Client: A tryptophan on one of the target's strands stands out at this site. The target is a DUF6878 domain-containing protein from Burkholderia: MSNPKADLSAIVLEHVHGAVASKYDELIAHTKATLLEAMATAGVVQCMISYAGFGDSGDVNDVHLTSQDGAPMSALGTVDIAVQDNRYVDGAWTASTGSKTMSISEALSYFADLVVNRYHPGFENNDGGSGEVYLEVDTSRVWNEHRDYYTESIYSEHDL

The starting minibinder has 84 residues: MSKFLKKALSEGLSDSEALEVIEEGIRYLLEMAQSPDPDFELTKEIYKEVKNFAIYHFGEDMLEVFEFLKKILEEFFGEEFKNV

This is the structural model for those sequences.
């Protein structure tokens, strides 16, 4: 015999999680396309963005850019990133798509956060985790490598 | 209630924190609806605040979610909730 109260909450929360996933999927797709174009224009052929966390929401993503000759580089300039632009009109919230201007490094860090929130929500729990997001301009390949950490203990005792 | 409104007007929450607020609000609404002596006016206020907060943070896809939740709450409170 099921618990009707738990069933109702689980059902509604499944719809919430679907809507959240849909938001991230849209933002990831738009931001990916924008960033690959901006990287190509700036002469960047590859990017690796590393992240780590274990309950610290203030983690700073590290952005590493590679030029055509394989050397590390910096990208100067900005990019306009599509974001949700929400407004309170006539006693109700409305949502629309807007844009924000970011440096290329800021936008790449934002992109990694979108990926983490989509595929690894809560990875920063007790033991935490780390990973990388990669973008390759020539292939348009974008992928994520992620690790969740765990803790194991070895018991011992000593009479004194 | 004023905690939900204050957070809806604040830009300080992460998406993870905002999701937690929405989830707790929904659990609260459903627990209230199923309680022996539910407070209809408080439930109505919290529903509106949580809905507005969710749309603010996660966009229009949340409208459909909260219409679904409203229909569930109508089963407990009757047609008066339909106009919320």
């Amino acid at each position: 015999m099921s618990n009707p109260k738990a069933d109702l909450s689980a059902i509604v929360l499944e719809h919430v999680h679907g809507a959240v996933a849909s938001k991230y999927d849209e933002l990831i797709a738009h931001t990916k396309a924008t960033l690959l174009e901006a990287m190509a224009t700036a002469g960047v052929v590859q990017c690796m963005i590393s992240y780590a966390g274990f309950g610290d929401s203030g983690d700073v993503n590290d952005v590493h850019l590679t030029s055509q000759d394989g050397a590390p580089m910096s990208a100067l300039g900005t990019v306009d990133i599509a974001v949700q632009d929400n407004r309170y009109v006539d006693g109700a919230w409305t949502a629309s798509t807007g844009s924000k201007t970011m440096s290329i490094s800021e936008a790449l860090s934002y992109f990694a956060d979108l990926v983490v929130n989509r595929y690894h929500p809560g990875f920063e729990n007790n033991d935490g985790g780390s990973g990388e997001v990669y973008l390759e301009v020539d292939t348009s390949r974008v992928w994520n490598e992620h690790r969740d950490y765990y803790t194991e203990s070895i018991y011992s005792e000593h009479d004194l | 209630m004023s905690k939900f409104l204050k957070k809806a007007l604040s830009e300080g929450l992460s998406d993870s924190e905002a999701l937690e607020v929405i989830e707790e609000g929904i659990r609260y609404l459903l627990e209230m609806a199923q309680s022996p002596d539910p407070d209809f006016e408080l439930t109505k206020e919290i529903y509106k605040e949580v809905k507005n907060f969710a749309i603010y943070h996660f966009g229009e896809d949340m409208l459909e979610v909260f219409e679904f939740l409203k229909k569930i709450l109508e089963e407990f409170f009757g047609e008066e909730f339909k106009n919320v």

Consultant: That is Trp93. The binder meets it and runs along the target's helical stretch from Leu8 to Tyr24. Every structure and binding outcome here is computed; nothing is measured.

Client: Take I26V + D61Y. Binder Ile26 touches target Val12 and Leu13, while Asp61 touches Ala19 and hydrogen-bonds to Ser22. True or false: these favor predicted binding.

Consultant: True, and this mutant becomes the template, our best so far. Val26 keeps both partners. Tyr61 lies across target Ala19, Ser22 and Lys23 and hydrogen-bonds to Glu26. Its reach may help, though neither substitution is isolated.

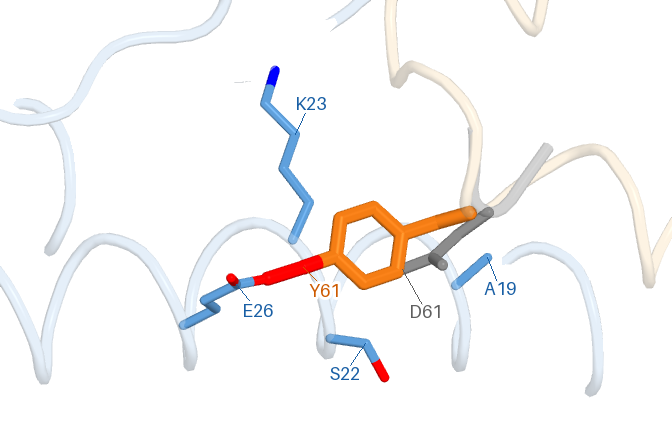
D61Y near Ala19, Ser22, Lys23 and Glu26, with the old side chain gray, the new one orange and target residues blue. These views use one predicted model apiece and draw its polar contacts as dashes; only those that persist from model to model count as bonds in the text.

Client: Binder Leu30 touches target Leu8, Ser9 and Val12. Asn52 meets Ala92 and bonds to Trp93's backbone, and His57's backbone bonds to Lys23 and Gln84. With L30V + N52D + H57F, which way would predicted binding move?

Consultant: Upward, most likely, so all three enter the template. Val30 gives up Val12 and Phe57 gives up Gln84, but Asp52 keeps its bond and joins binder Met1 and Leu5 against Trp93. Better enclosure of that ring could explain the gain.

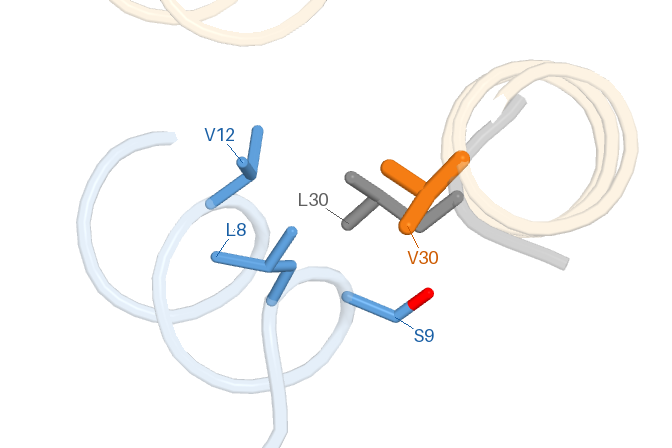
L30V beside target Leu8, Ser9 and Val12.

Client: Binder Ala8 has no consistent partner on the target. Does A8I improve predicted binding?

Consultant: It appears not; little changes, and the template stays. Ile8 finds no partner either.

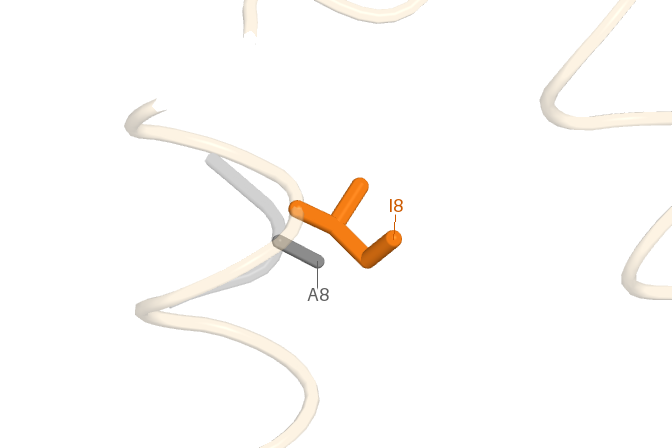
A8I, with no target residue close enough to draw.

Client: Binder Asp15 forms a salt bridge with target Lys23 and a hydrogen bond with Tyr24. Phe58 touches Val20 and Lys23, and Gly59's backbone bonds to Gln84. Can D15L + F58W + G59Q out-bind the template in the prediction?

Consultant: No, it falls far short. Leu15 touches Tyr24, Trp58 keeps the same neighbors, and Gln59 bonds to Lys23 instead of Gln84. Binder Asp52 loses its bond to Trp93. Three larger side chains may crowd this region, but the blame cannot be divided.

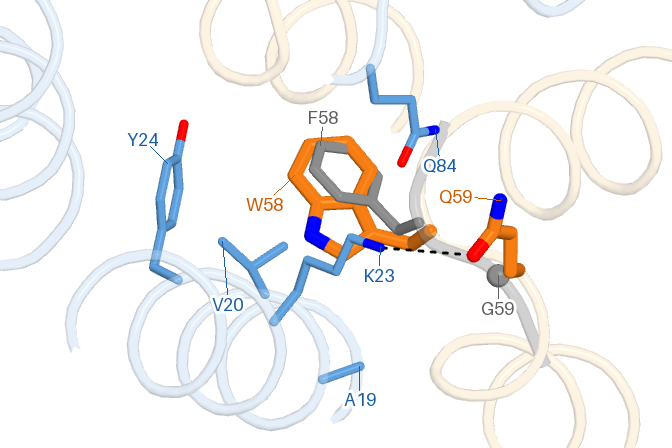
F58W and G59Q near target Val20, Lys23, Tyr24 and Gln84, with the old binder laid onto the new pose.

Client: Binder Leu19 touches target His17, Gly59 has that Gln84 bond, and Ile72 grazes Leu8 and Val12. How does L19M + G59P + I72R stack up against the template?

Consultant: Behind it in predicted binding. Met19 spreads over Val16, His17 and Val20, Pro59 touches Gln84 and Ala95 without the bond, and Arg72 meets Leu8. Binder Asp52 loses Trp93. The loop may need glycine's flexibility, or arginine's charge may be unwelcome beside leucine.

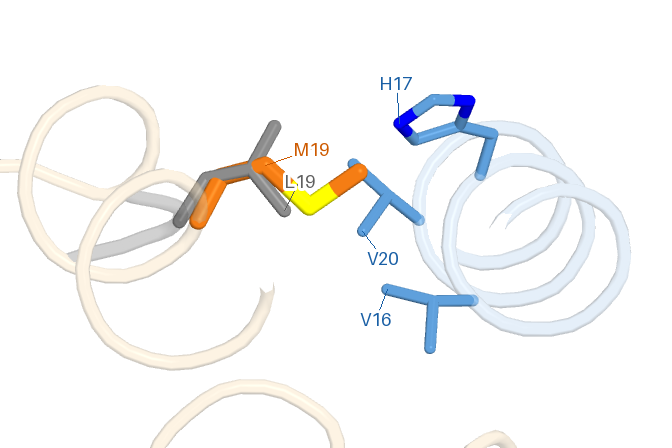
L19M beside target Val16, His17 and Val20.

Client: Binder Met1 contacts target Tyr88 and Trp93, Asp52 bonds to Trp93's backbone, and Phe57's backbone bonds to Lys23. Up, down or flat: predicted binding after M1Q + D52N + F57Y?

Consultant: Flat, so no new template. Gln1 loses its contacts, while Asn52 and Tyr57 keep those bonds. That makes chemical sense, since asparagine can also bond to backbone, and position 57 uses its own main chain.

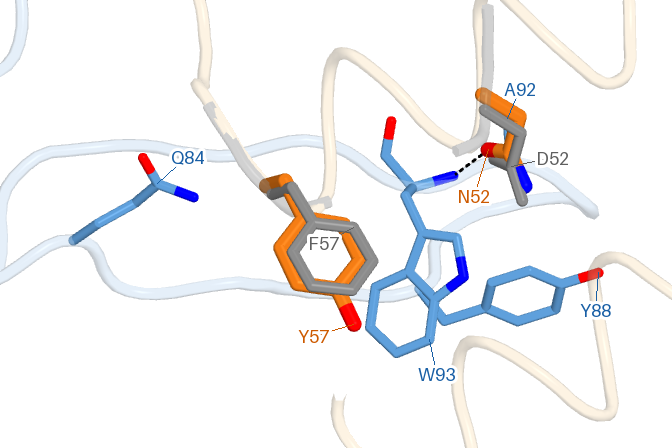
D52N and F57Y near target Gln84, Tyr88, Ala92 and Trp93.

Client: Binder Glu23 touches target Leu13 and hydrogen-bonds to His17. True or false: E23V favors predicted binding.

Consultant: False; it is essentially unaffected. Val23 keeps only Leu13, which suggests the His17 bond is dispensable.

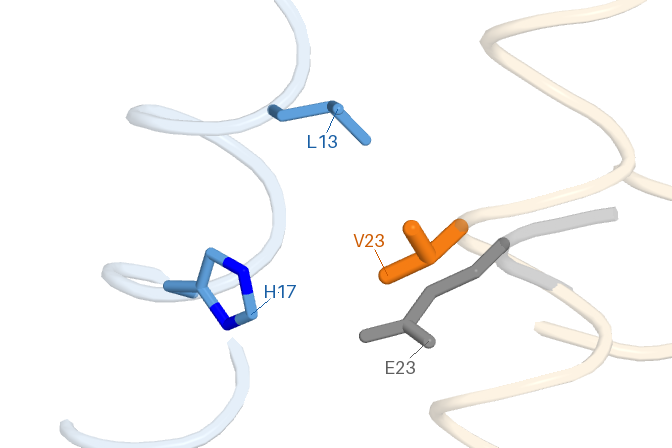
E23V beside target Leu13 and His17.

Client: If that same Glu23 instead undergoes E23F, where would predicted binding go?

Consultant: Downward, most likely. Phe23 touches target Leu13, Val16 and His17, but binder Leu19 loses His17, and Met1 loses Tyr88 and Trp93. Since valine is tolerated, the ring's bulk is a likelier cause than the lost charge.

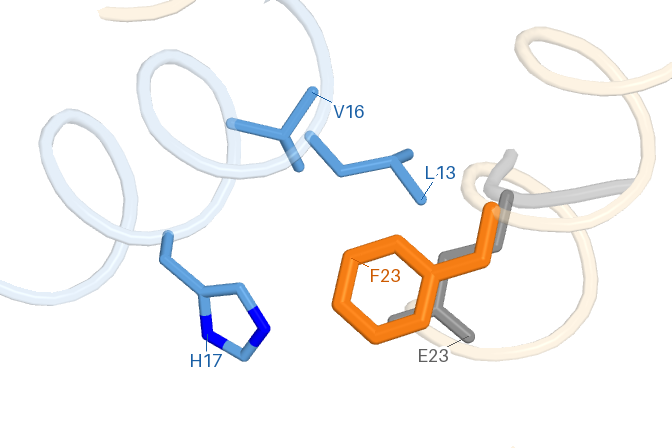
E23F against target Leu13, Val16 and His17.

Client: Binder Asp52 sits against target Trp93, and Leu69 against Val12. Is the binder improved by D52N + L69K?

Consultant: It appears not; predicted binding worsens sharply. Both keep their partners, so the contacts alone don't explain it. D52N already appears in a neutral mutant, which casts suspicion on Lys69, a charge placed against a nonpolar patch.

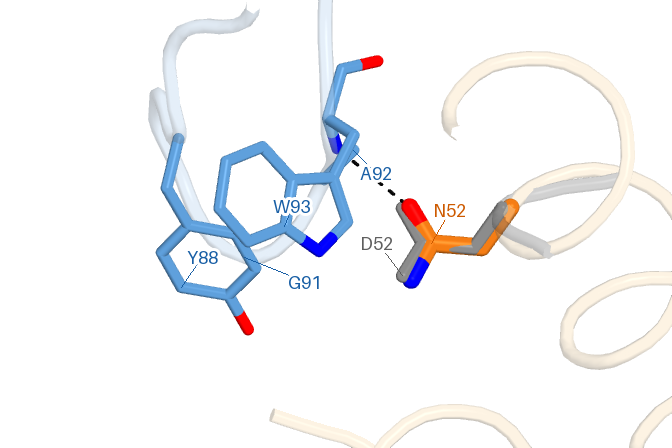
D52N near target Tyr88, Ala92 and Trp93.

Client: Binder Asp15 still pairs with target Lys23 and Tyr24. Can D15A out-bind the template?

Consultant: Yes, it is predicted to, and it becomes the template. Ala15 drops both polar links and touches target Asn117, while binder Ile55 gains a backbone bond to Gln84. Perhaps stripping water from the aspartate costs more than its bonds repay, or a smaller residue lets the binder settle better.

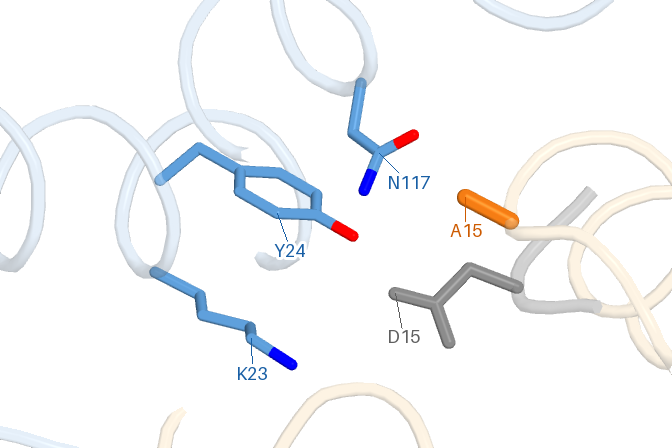
D15A near target Lys23, Tyr24 and Asn117.

Client: Binder Lys6 and Glu64 lack regular partners, and Ser14 only brushes target Glu124. How does K6L + S14T + E64P compare with the template?

Consultant: Roughly level in predicted binding, so it is set aside. Leu6 reaches target Trp93, Thr14 still brushes Glu124, and Pro64 makes no lasting contact. An added contact with the tryptophan is apparently no guarantee of a gain.

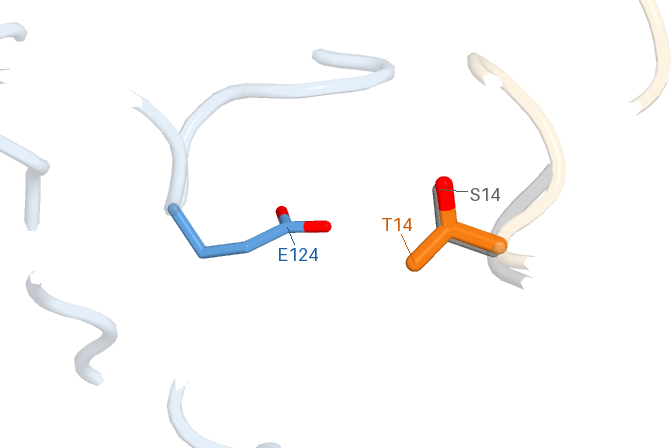
S14T near target Glu124.

Client: And S14T alone, at that light Glu124 contact: up, down or flat?

Consultant: Flat, by prediction. Threonine keeps a hydroxyl and the same glancing contact, and its extra methyl seems to find no use.

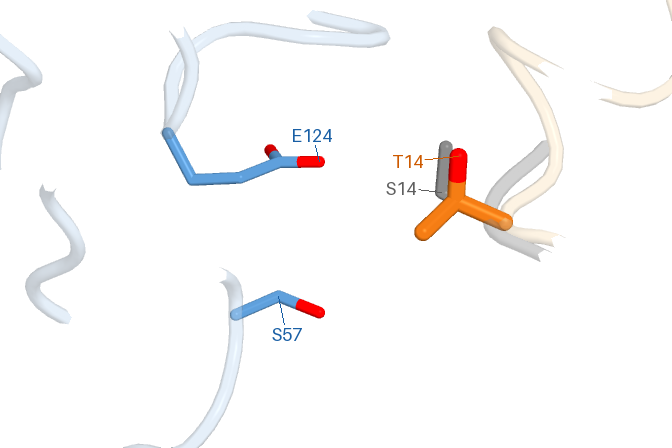
S14T near target Ser57 and Glu124.

Client: Neither binder Phe4 nor Ala8 reliably meets the target. True or false: F4Y + A8I favors predicted binding.

Consultant: False; it stays about the same. Tyr4 and Ile8 remain outside the interface.

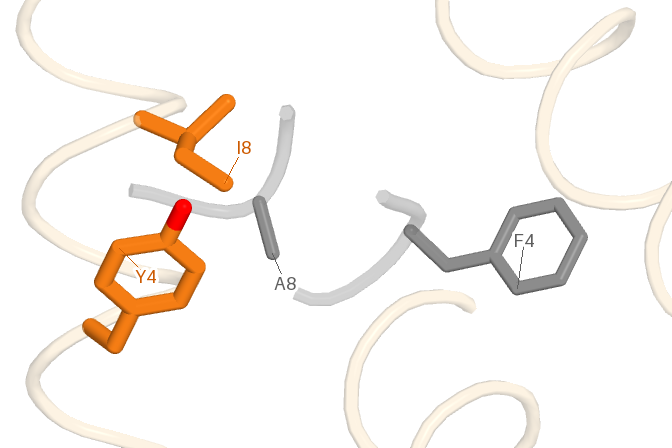
F4Y and A8I, with the old binder laid onto the new pose and no target residue close enough to draw.

Client: Binder Ile55 touches target Thr94, and its backbone bonds to Gln84. Given I55F, which way would predicted binding move?

Consultant: Downward, most likely. Phe55's backbone bonds to Thr94 and Ala95 instead, while binder Asp52 loses Trp93 and Tyr56 loses its Gln84 bond. The larger ring probably shifts this helix against the target's strands.

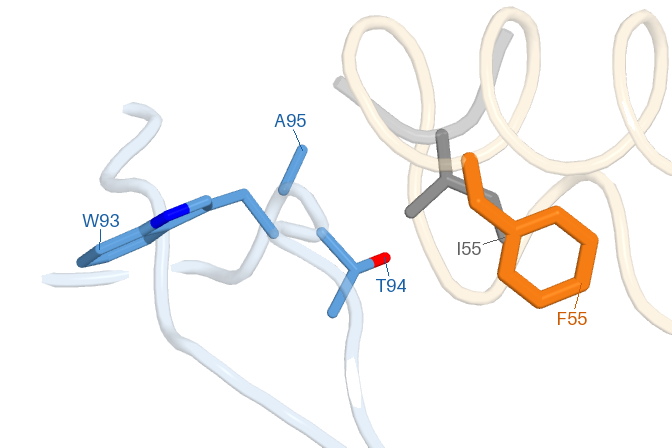
I55F beside target Trp93, Thr94 and Ala95.

Client: Binder Phe68 covers target Ile11, Val12 and His15. Does F68L improve the binder?

Consultant: It appears not; predicted binding holds steady. Leu68 retains only His15, so the ring's wider coverage seems optional.

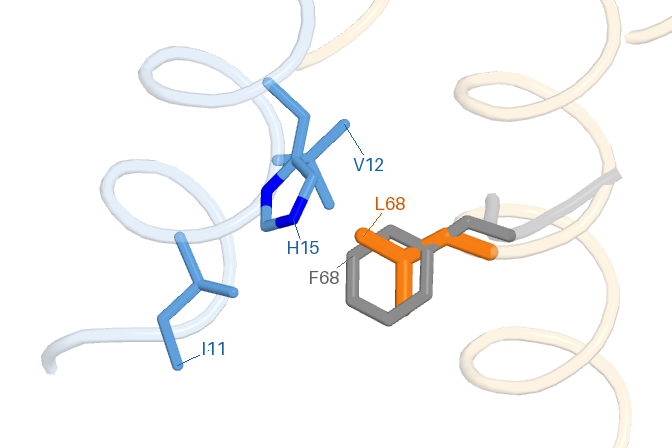
F68L near target Ile11, Val12 and His15.

Client: With binder Ala8 off the interface and Ser14 skimming target Glu124, can A8I + S14T out-bind the template?

Consultant: No, the prediction is a tie. Neither gains a partner, matching their separate results.

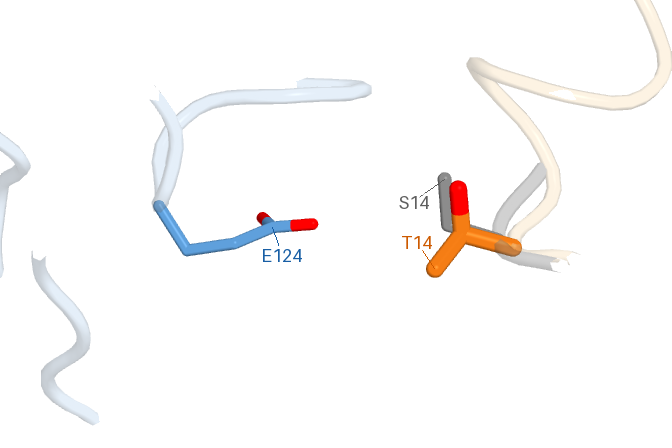
S14T beside target Glu124.

Client: Binder Glu31 has no stable contact, and Phe68 covers target Ile11, Val12 and His15. How does E31R + F68L stack up?

Consultant: Roughly level in predicted binding, leaving the template unchanged. Leu68 again keeps only His15, and the reversed charge at 31 finds no partner.

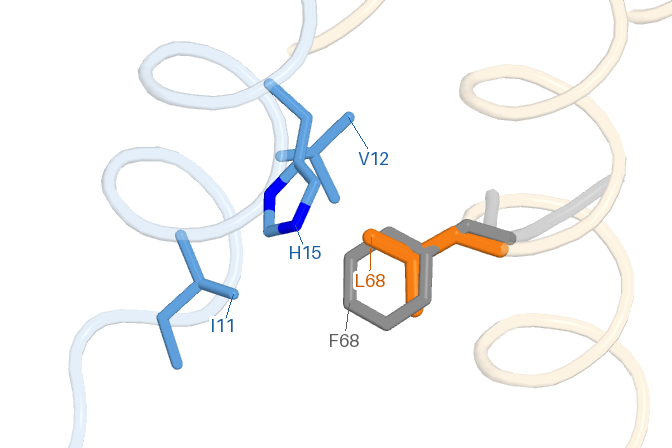
F68L beside target Ile11, Val12 and His15.

Client: Which design comes out best?

Consultant: The template carrying D15A + I26V + L30V + N52D + H57F + D61Y: MSKFLKKALSEGLSASEALEVIEEGVRYLVEMAQSPDPDFELTKEIYKEVKDFAIYFFGEYMLEVFEFLKKILEEFFGEEFKNV

It is predicted to bind far better than the start, with a confidently modelled interface.

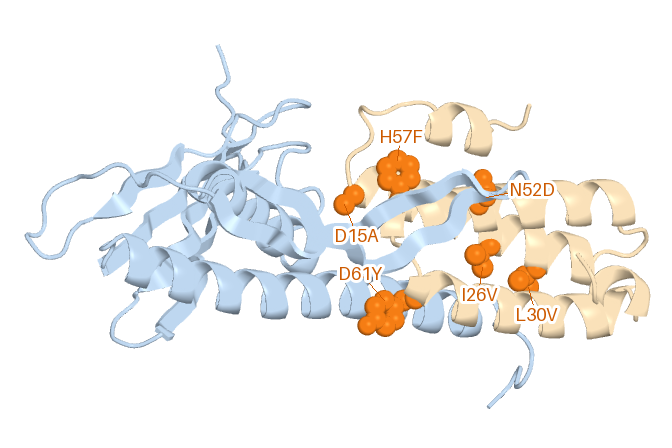
The whole final complex, with the target pale blue, the binder pale orange and side chains that differ from the start as orange spheres.

Client: So what does this target want?

Consultant: The predictions favor a nonpolar face along target Leu8, Val12, Leu13 and Val16, supplied by binder Val26, Val30, Met62, Val65, Leu69 and Phe76. They favor aromatic Phe58 and Tyr61 around target Lys23, with the tyrosine hydroxyl reaching Glu26, and small alanine at binder 15.

At the strands, they favor aspartate or asparagine at binder 52 bonding to Trp93's backbone, Tyr56 against that tryptophan, and Ile55 and Gly59 offering backbone bonds to Gln84.

They disfavor phenylalanine at binder 23 or 55. Less certainly, since these come only in combination, they argue against lysine at 69 and replacing Gly59. Substitutions away from the interface bring no predicted gain.